The target was a DUF1652 domain-containing protein from the Pseudomonadaceae, and the sequence used may represent only one domain of it. Its site combined a β-strand with a neighbouring helix that carried both acidic and hydrophobic side chains. The binder was a nanobody of 123 residues, numbered sequentially along the chain rather than by an antibody convention.

Target sequence: MKRSEHLTVTDIETVLNNSMRSVRSKCRVEADRTLTVQLNYQDEDFTVVGISRDQYRDVQSLRQLGRHLLEEIEATIIMSAMRNNTSLRAKAQAH

Starting nanobody: QVQLQESGGGLVQAGGSLRVSCAASGRLDDDYFMAWFRQAPGKEREFLAAMRTSRFRIYGDSVRGRFTISRDYAKNSVDLQLDGLRPEDTAVYYCAALDISLLTRVPDYKVYWGQGTQVTVSS

A model of the two together, with the target as the first chain:
Amino acid sequence: MKRSEHLTVTDIETVLNNSMRSVRSKCRVEADRTLTVQLNYQDEDFTVVGISRDQYRDVQSLRQLGRHLLEEIEATIIMSAMRNNTSLRAKAQAH
Amino acid sequence: QVQLQESGGGLVQAGGSLRVSCAASGRLDDDYFMAWFRQAPGKEREFLAAMRTSRFRIYGDSVRGRFTISRDYAKNSVDLQLDGLRPEDTAVYYCAALDISLLTRVPDYKVYWGQGTQVTVSS
């Protein structure tokens, strides 16, 4: 309980890395107390910004954050991959 | 079926700024993952930024710190603020949407693309 207010950046990185398989993450807390996470997934680099303190306050919140980050990073990869196939079909079948 | 319309492109001098906007048909609810991409001549489409609602924002590494994605609820749009523009930022900028609730149906994913808006940065 009181240890949740003493999470270090290393603690945050450890929880996130354990929550997101195949993702490597590096974190920093910004001057405005938001968290920035730099992610490498499948050799792609992403920067996630604007994570509020409530989302990284404790281990439970960090696990939920990890699930959300993975979901949304996977969505970006899906969009990139499908554009090759979807763009060809979309141009042929515009409606 | 989602229809997307980009606007706000144009010609700007290096170091300048532009704001591109993506208006969507209907409401942009939590089930849509909205993204900006760009494509320069002779290059593949490049991911720039994405968000779902007003949670957190995801940026590709190439534009970190220069571009800012945001939601404009009054205009029902997702905007990309382009700052510190360089000639190498010259491209067609595309808005895209994915209904993220469909992630469990991989072969049936549908990405909706706008027509694109041209951004040209002169030196």
């Amino acid at each position: 309980m009181k240890r949740s207010e003493h999470l270090t950046v290393t603690d945050i990185e450890t929880v996130l890395n354990n929550s997101m398989r195949s993702v490597r993450s590096k974190c920093r807390v910004e001057a405005d107390r938001t968290l920035t996470v730099q992610l490498n997934y499948q050799d792609e680099d992403f920067t996630v910004v604007g994570i509020s303190r409530d989302q990284y306050r404790d281990v439970q919140s960090l696990r939920q954050l990890g699930r959300h980050l993975l979901e949304e990073i996977e969505a970006t990869i899906i969009m990139s991959a499908m554009r090759n196939n979807t763009s060809l079909r979309a141009k042929a079948q515009a409606h | 079926q989602v229809q997307l319309q980009e606007s706000g492109g144009g010609l700007v001098q290096a170091g300048g700024s532009l704001r591109v906007s993506c208006a969507a048909s209907g409401r942009l609810d939590d089930d849509y993952f909205m993204a900006w991409f760009r494509q320069a001549p002779g290059k593949e489409r490049e991911f720039l930024a994405a968000m779902r609602t007003s949670r957190f924002r995801i940026y590709g590494d190439s534009v970190r710190g220069r571009f800012t994605i945001s939601r404009d609820y009054a205009k029902n749009s997702v905007d990309l603020q382009l700052d510190g523009l360089r000639p190498e930022d010259t491209a067609v900028y595309y808005c895209a949407a994915l209904d993220i609730s469909l992630l469990t149906r991989v072969p049936d994913y549908k990405v909706y693309w706008g027509q694109g808006t041209q951004v040209t940065v002169s030196s």

In the starting design, the binder's CDR2 ran alongside target residues Asp45 to Val49, while CDR1, CDR3 and part of the framework covered the helix around target Glu72 and Met79. Each variant was built on, and compared with, the best design so far, termed the baseline. All structures and judgements of binding came from prediction, and none was measured.

## Variant 1: positions 56, 59 and 106

The binder received leucine in place of Phe56, phenylalanine in place of Tyr59 and isoleucine in place of Val106. Phe56 had rested against target Val48, Ile51, Leu65, His68, Leu69 and Glu72. Tyr59 had touched target Val49 and formed a backbone hydrogen bond with Thr47, while Val106 had no stable contact.

Of the two designs, the baseline was predicted to be the better binder. Leu56 reached only target Val48 and Ile51, and binder Arg55 lost its links to target His68 and Glu72. Contacts at 59 and 106 were unchanged, which cast suspicion on Leu56 without isolating it.

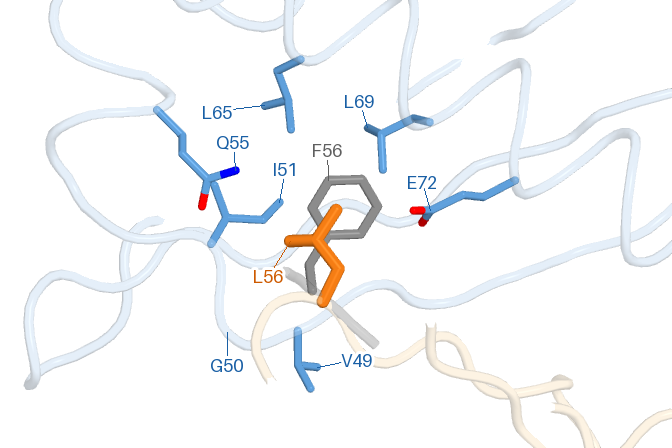
Leucine in place of binder Phe56 near target Ile51, Leu65 and Leu69, with the old side chain gray, the new one orange and target residues blue. Dashes in these pictures mark polar contacts in a single prediction; the text goes by what most predictions agree on, which may be fewer bonds.

## Variant 2: positions 58, 103 and 109

This variant had glycine in place of Ile58, asparagine in place of Leu103 and serine in place of Tyr109. Ile58 had sat among target Phe46, Val48, Glu72 and Ile73. Leu103 had grazed target Glu71 and Ile78, and Tyr109 had leaned on Ile78 and Met82.

The changes were expected to leave the nanobody far less able to bind, and it could not be placed reliably on the target. Removing so much nonpolar surface, especially between strand and helix, was a plausible cause.

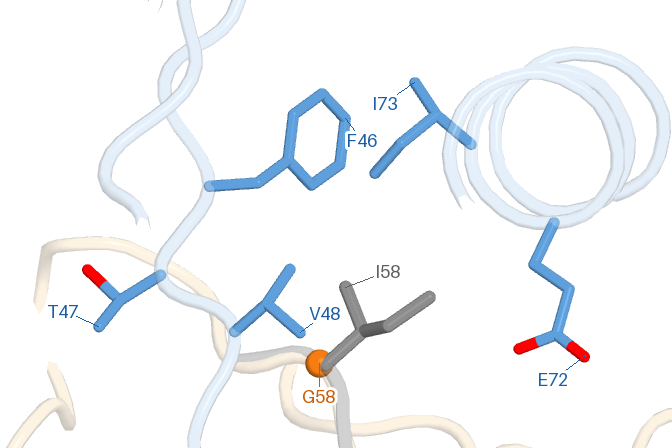
Glycine in place of binder Ile58, laid onto the earlier pose near target Phe46, Val48 and Ile73.

## Variant 3: position 59

Arginine was put in place of Tyr59, the binder residue that paired with target Thr47 and lay against Val49.

The nanobody was now predicted to bind much less readily. Arg59 kept the backbone bond but moved from target Val49 onto Thr47, close to the positive charge of target Arg28. The salt bridge from binder Arg55 to target Glu72 also disappeared. Charge repulsion and lost aromatic packing probably both contributed.

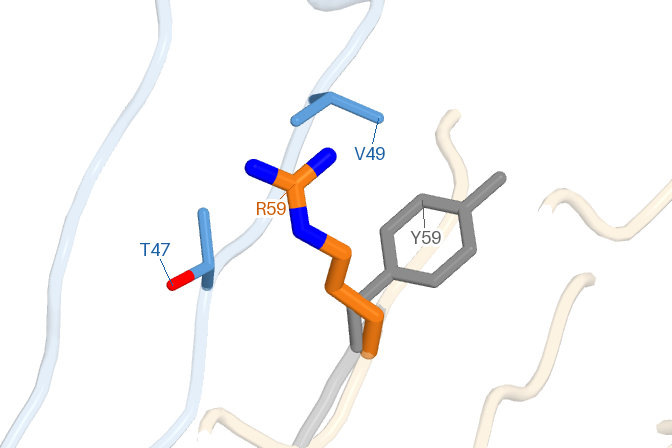
Arginine in place of binder Tyr59, beside target Thr47 and Val49.

## Variant 4: position 58

The sole substitution was arginine in place of Ile58, which had nestled against target Phe46, Val48, Glu72 and Ile73.

Modelled engagement of the target waned sharply, and no dependable binding arrangement emerged. Despite the nearby glutamate, this largely hydrophobic hollow seemed unable to accommodate a long, charged side chain.

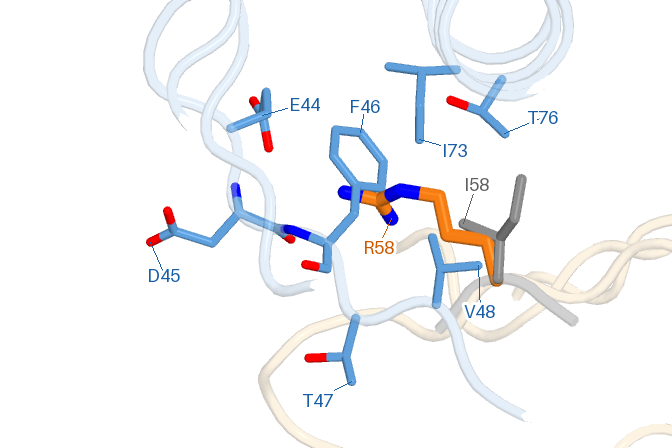
Arginine in place of binder Ile58, laid onto the earlier pose near target Phe46, Val48, Ile73 and Thr76.

## Variant 5: position 56

The binder took isoleucine in place of Phe56, whose ring had spanned target Val48, Ile51, Leu65, His68, Leu69 and Glu72.

The substitution appeared to help predicted binding, and the variant became the baseline. Ile56 touched only target Ile51. Binder Arg52 also lost its salt bridge to target Glu71, and binder Arg55 let go of target His68. The contacts therefore did not explain the gain, although a β-branched residue may have favoured the extended backbone with which CDR2 met the target strand.

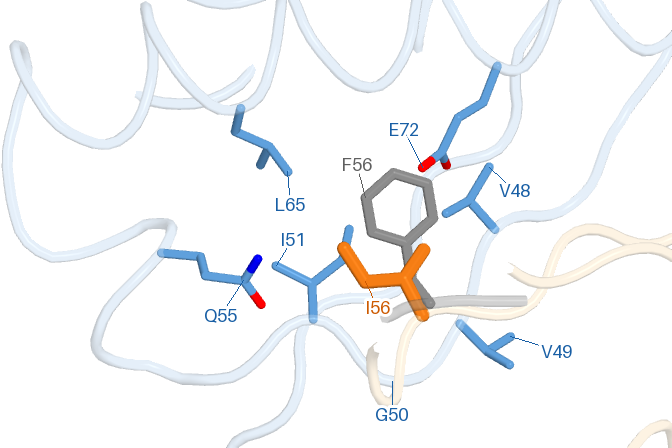
Isoleucine in place of binder Phe56, near target Val48, Ile51 and Leu65.

## Variant 6: positions 52, 57 and 107

This variant carried lysine in place of Arg52, proline in place of Arg57 and serine in place of Pro107. Arg52 had formed a salt bridge with target Glu72, Arg57 had packed against and shared a backbone hydrogen bond with target Val49, and Pro107 had brushed target Gln93.

Predicted binding fell steeply. Lys52 held no lasting contact, Pro57 only skimmed the target, and Ser107 grazed target Arg89. Proline lacks an amide hydrogen and restricts the backbone, so it probably disrupted strand pairing, though its effect could not be separated from the loss of the salt bridge.

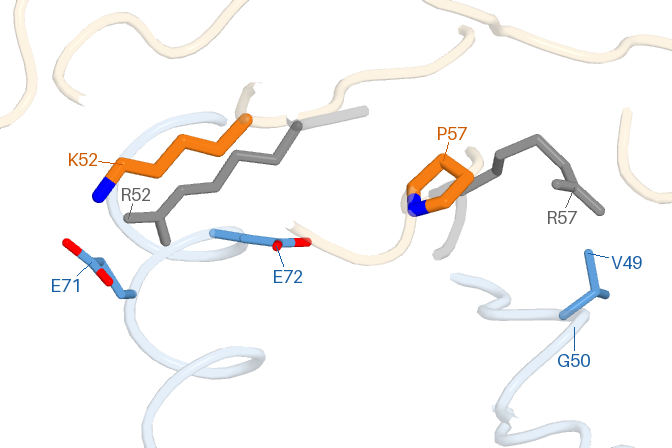
Proline in place of binder Arg57 and lysine in place of Arg52, near target Val49 and Glu72.

## Variant 7: positions 33, 53 and 57

The substitutions were leucine in place of Phe33, glycine in place of Thr53 and alanine in place of Arg57. Phe33 had covered target Glu72, Ala75, Thr76 and Met79, Thr53 had no regular partner, and Arg57 had paired with target Val49.

Neither design was predicted to be clearly the better binder, so the baseline was kept. Leu33 still met target Glu72 and Met79, and Gly53 remained out of contact. Ala57 gave up side-chain packing but preserved the bond to target Val49, suggesting that the backbone mattered most there.

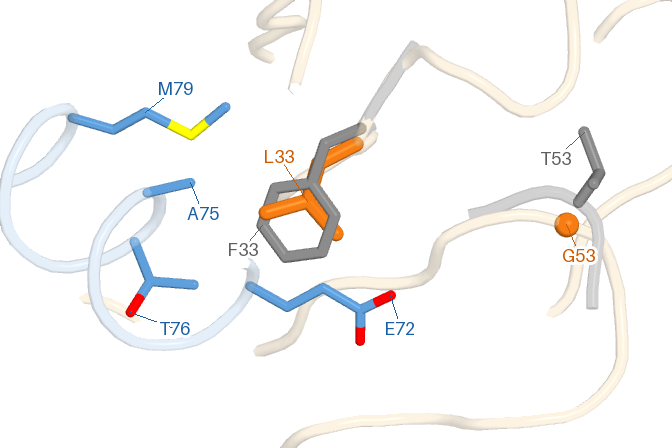
Leucine in place of binder Phe33 and glycine in place of Thr53, with target Glu72, Ala75, Thr76 and Met79.

## Variant 8: position 33

Histidine was introduced in place of Phe33, which had lain over target Glu72, Ala75, Thr76 and Met79.

This was expected to leave the nanobody less able to bind. His33 retained most of the packing and added hydrogen bonds to target Glu72 and Thr76. Those bonds may not have repaid the cost of withdrawing a polar ring from water.

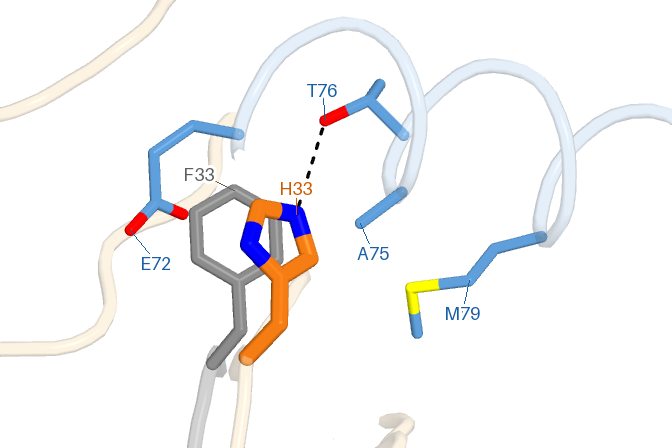
Histidine in place of binder Phe33, facing target Glu72, Ala75, Thr76 and Met79.

## Variant 9: position 104

The binder was given serine in place of Thr104, a CDR3 residue with no persistent target contact.

It was predicted to bind much as before, and the substitution was not kept. Ser104 likewise stayed clear of the target, so the missing methyl group presumably cost little. A new contact between binder Tyr109 and target Leu88 brought no evident benefit.

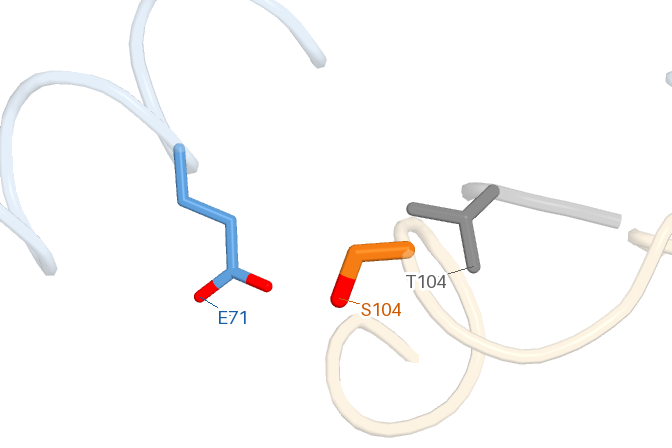
Serine in place of binder Thr104, with target Glu71.

## Variant 10: position 33

Here the binder had tryptophan in place of Phe33, the ring resting on target Glu72, Ala75, Thr76 and Met79.

Computed engagement of the target weakened greatly. The nanobody adopted a different pose, with Trp33 against target Glu71, Glu74, Ala75 and Ile78 and hydrogen-bonded to Glu74. The indole was probably too large for the original space.

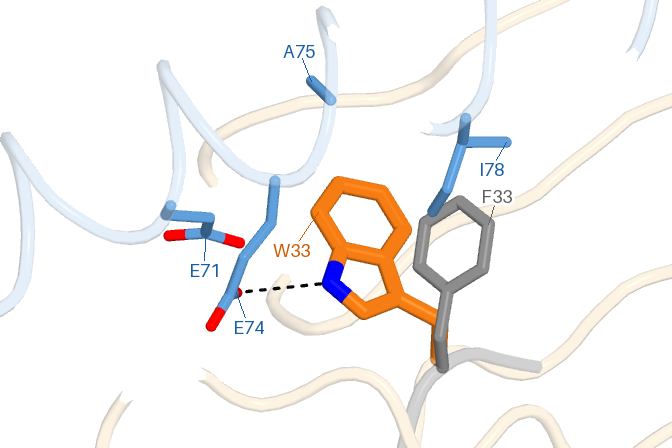
Tryptophan in place of binder Phe33, with the old binder laid onto the new pose near target Glu71, Glu74, Ala75 and Ile78.

## Variant 11: positions 56, 100 and 111

This variant combined lysine in place of Ile56, valine in place of Ile100 and leucine in place of Val111. Ile56 had touched target Ile51, Ile100 had met Glu71, Glu72 and Ala75 on the target helix, and Val111 had packed against its Met79 and Met82.

Together they appeared to harm predicted binding severely. Lys56 formed a salt bridge with target Glu72 but lay among the nonpolar Val48, Ile51 and Leu69. Val100 lost hold of the helix, whereas Leu111 kept both methionines. A partly buried charge, the shorter side chain at 100, or both could have been responsible.

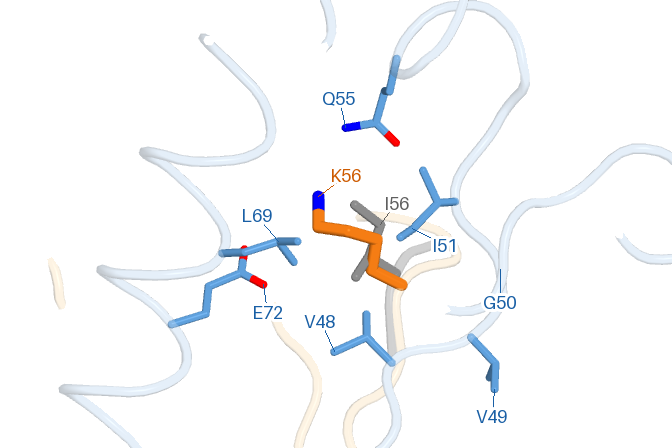
Lysine in place of binder Ile56, near target Val48, Ile51, Leu69 and Glu72.

## Variant 12: positions 96, 98 and 103

CDR3 received proline in place of Ala96, tryptophan in place of Leu98 and arginine in place of Leu103. Ala96 had only just reached target Met79, Leu98 had packed against target Ala75 and Met79, and Leu103 had touched the same alanine.

Predicted binding went down. Pro96 settled against target Met79 and Trp98 kept the leucine's partners, but Arg103 found none. Binder Phe33 lost target Ala75 and Met79, perhaps because the bulky tryptophan crowded it aside.

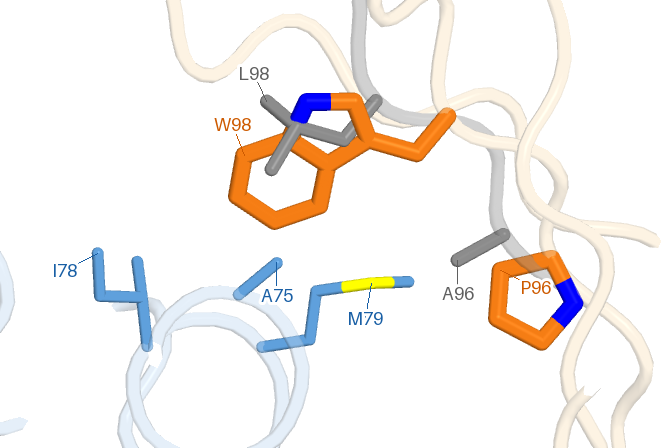
Tryptophan in place of binder Leu98 and proline in place of Ala96, near target Ala75, Ile78 and Met79.

## Variant 13: position 33

Asparagine was set in place of Phe33, which had contacted target Glu72, Ala75, Thr76 and Met79.

Of the two, the baseline was the stronger predicted binder. Asn33 made only glancing contact with those residues. As with histidine, a polar side chain seemed poorly suited to this face of the helix.

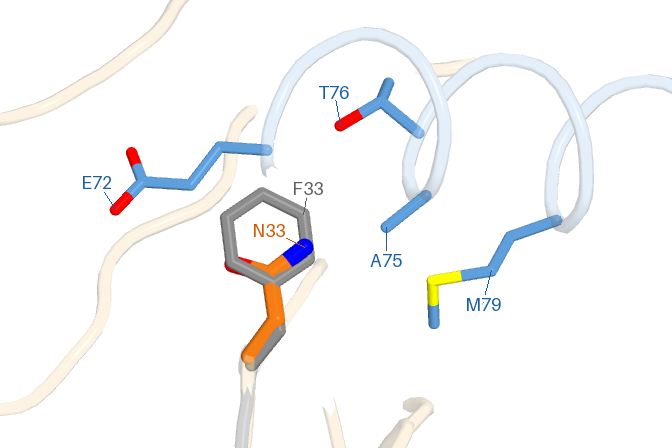
Asparagine in place of binder Phe33, opposite target Glu72, Ala75, Thr76 and Met79.

## Variant 14: positions 33, 103 and 106

The binder carried leucine in place of Phe33, phenylalanine in place of Leu103 and glycine in place of Val106. Phe33 had stretched from target Glu72 to Met79, Leu103 had touched target Ala75, and Val106 had no consistent contact.

The changes were expected to leave the nanobody better able to bind, and all three entered the baseline. Leu33 met only target Glu72 and Gly106 stayed free, while Phe103 spread over target Glu74, Ala75 and Ile78. Binder Thr104 gained target Glu71 as binder Ile100 released Glu71 and Ala75. Because Leu33 had earlier appeared in a neutral variant, the broader packing of Phe103 was an attractive explanation, but it was not tested alone.

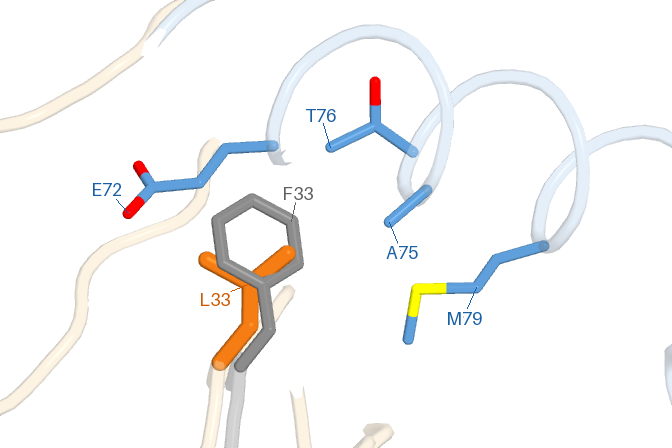
Leucine in place of binder Phe33, beside target Glu72, Ala75, Thr76 and Met79.

## Variant 15: positions 33, 52 and 109

This variant had isoleucine in place of Leu33, alanine in place of Arg52 and glycine in place of Tyr109. Leu33 had packed against target Glu72 and Arg52 had formed a salt bridge with it, while Tyr109 no longer held a steady contact.

The nanobody was now predicted to bind less readily. Ile33 and Ala52 scarcely reached target Glu72, and Gly109 remained unengaged. Binder Thr53 formed new hydrogen bonds to the glutamate, but these apparently did not make up for the lost packing and charge pairing.

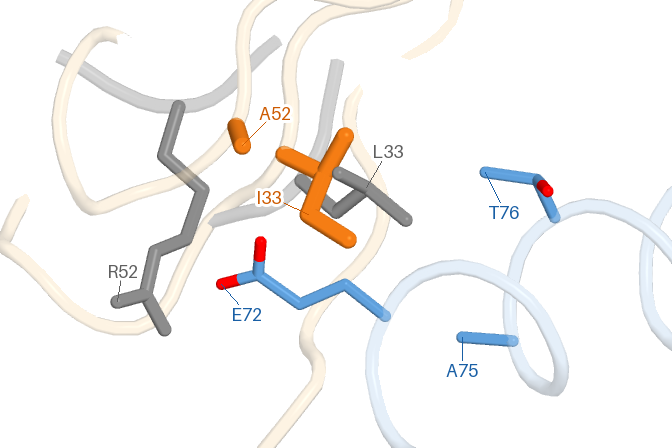
Isoleucine in place of binder Leu33 and alanine in place of Arg52, near target Glu72, Ala75 and Thr76.

## Variant 16: position 111

Isoleucine was used in place of Val111, which had rested on target Met79 and Met82.

Modelled engagement persisted essentially unchanged, and valine was retained. Ile111 touched the same methionines, whose flexible side chains probably made room for the extra carbon without gaining much from it.

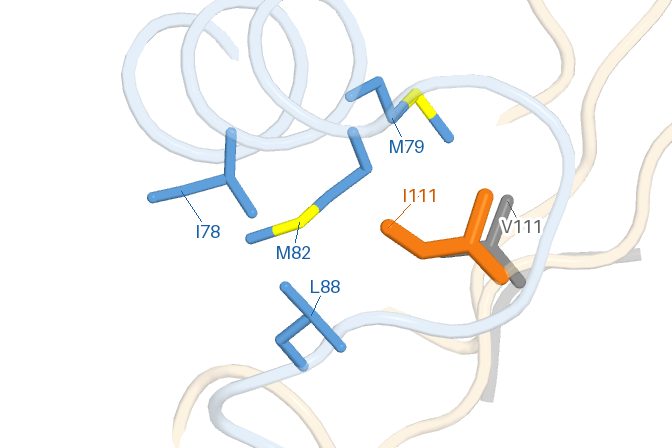
Isoleucine in place of binder Val111, beside target Met79 and Met82.

## Variant 17: position 56

The binder received leucine in place of Ile56, which had packed against target Ile51.

The substitution appeared to hurt predicted binding, so isoleucine stayed. Leu56 kept target Ile51 and added Leu69, yet wider contact again offered no advantage. As leucine and isoleucine are isomers, the result pointed to shape, possibly β-branching, rather than size.

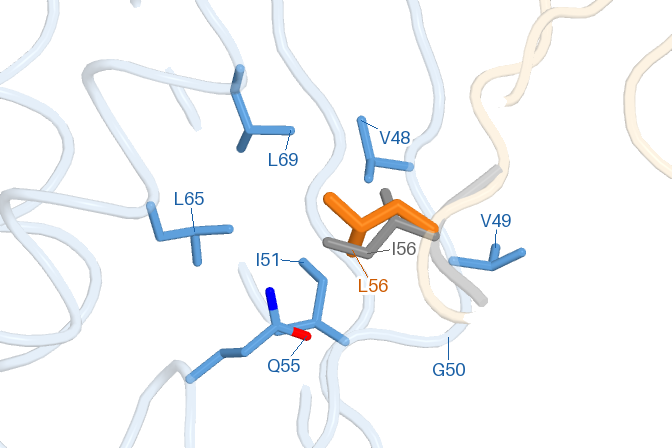
Leucine in place of binder Ile56, near target Ile51, Leu65 and Leu69.

## The final design and the target's preferences

The best design overall was variant 14, which differed from the start by Leu33, Ile56, Phe103 and Gly106. It was predicted to bind far better than the starting nanobody, and its interface was modelled with confidence.

Final nanobody: QVQLQESGGGLVQAGGSLRVSCAASGRLDDDYLMAWFRQAPGKEREFLAAMRTSRIRIYGDSVRGRFTISRDYAKNSVDLQLDGLRPEDTAVYYCAALDISLFTRGPDYKVYWGQGTQVTVSS

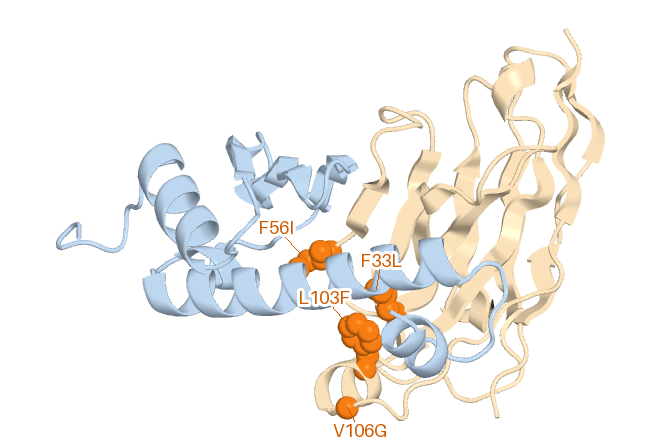
The final complex, with the target pale blue, the binder pale orange and the side chains that differ from the start as orange spheres.

Along the target strand, the predictions favoured backbone pairing of binder residues 57, 59 and 61 with target Val49, Thr47 and Asp45. Position 57 tolerated alanine, while the variant containing proline lost the bond. They also favoured isoleucine at binder position 58, in the hollow by target Phe46, Val48 and Ile73, and the aromatic Tyr59 over arginine. At binder position 56, isoleucine was preferred to phenylalanine or leucine despite touching less of the target.

On the helix, the predictions favoured a medium-sized nonpolar side chain, leucine or phenylalanine, at binder position 33. Arg52 opposite target Glu72 and Phe103 over target Ala75 and Ile78 also appeared useful, though neither was varied alone. Binder Leu98 and either valine or isoleucine at 111 covered the target's methionines. Framework Phe37 and Phe47 added packing around target Met79 and Thr76 but were never varied.

The changes to avoid, according to the predictions, were arginine at binder position 58 or 59, polar or oversized residues at 33 and, less certainly, glycine at 58, lysine at 56 or proline at 57. Overall, they favoured intact strand pairing and well-fitted hydrophobic side chains over additional polar bonds.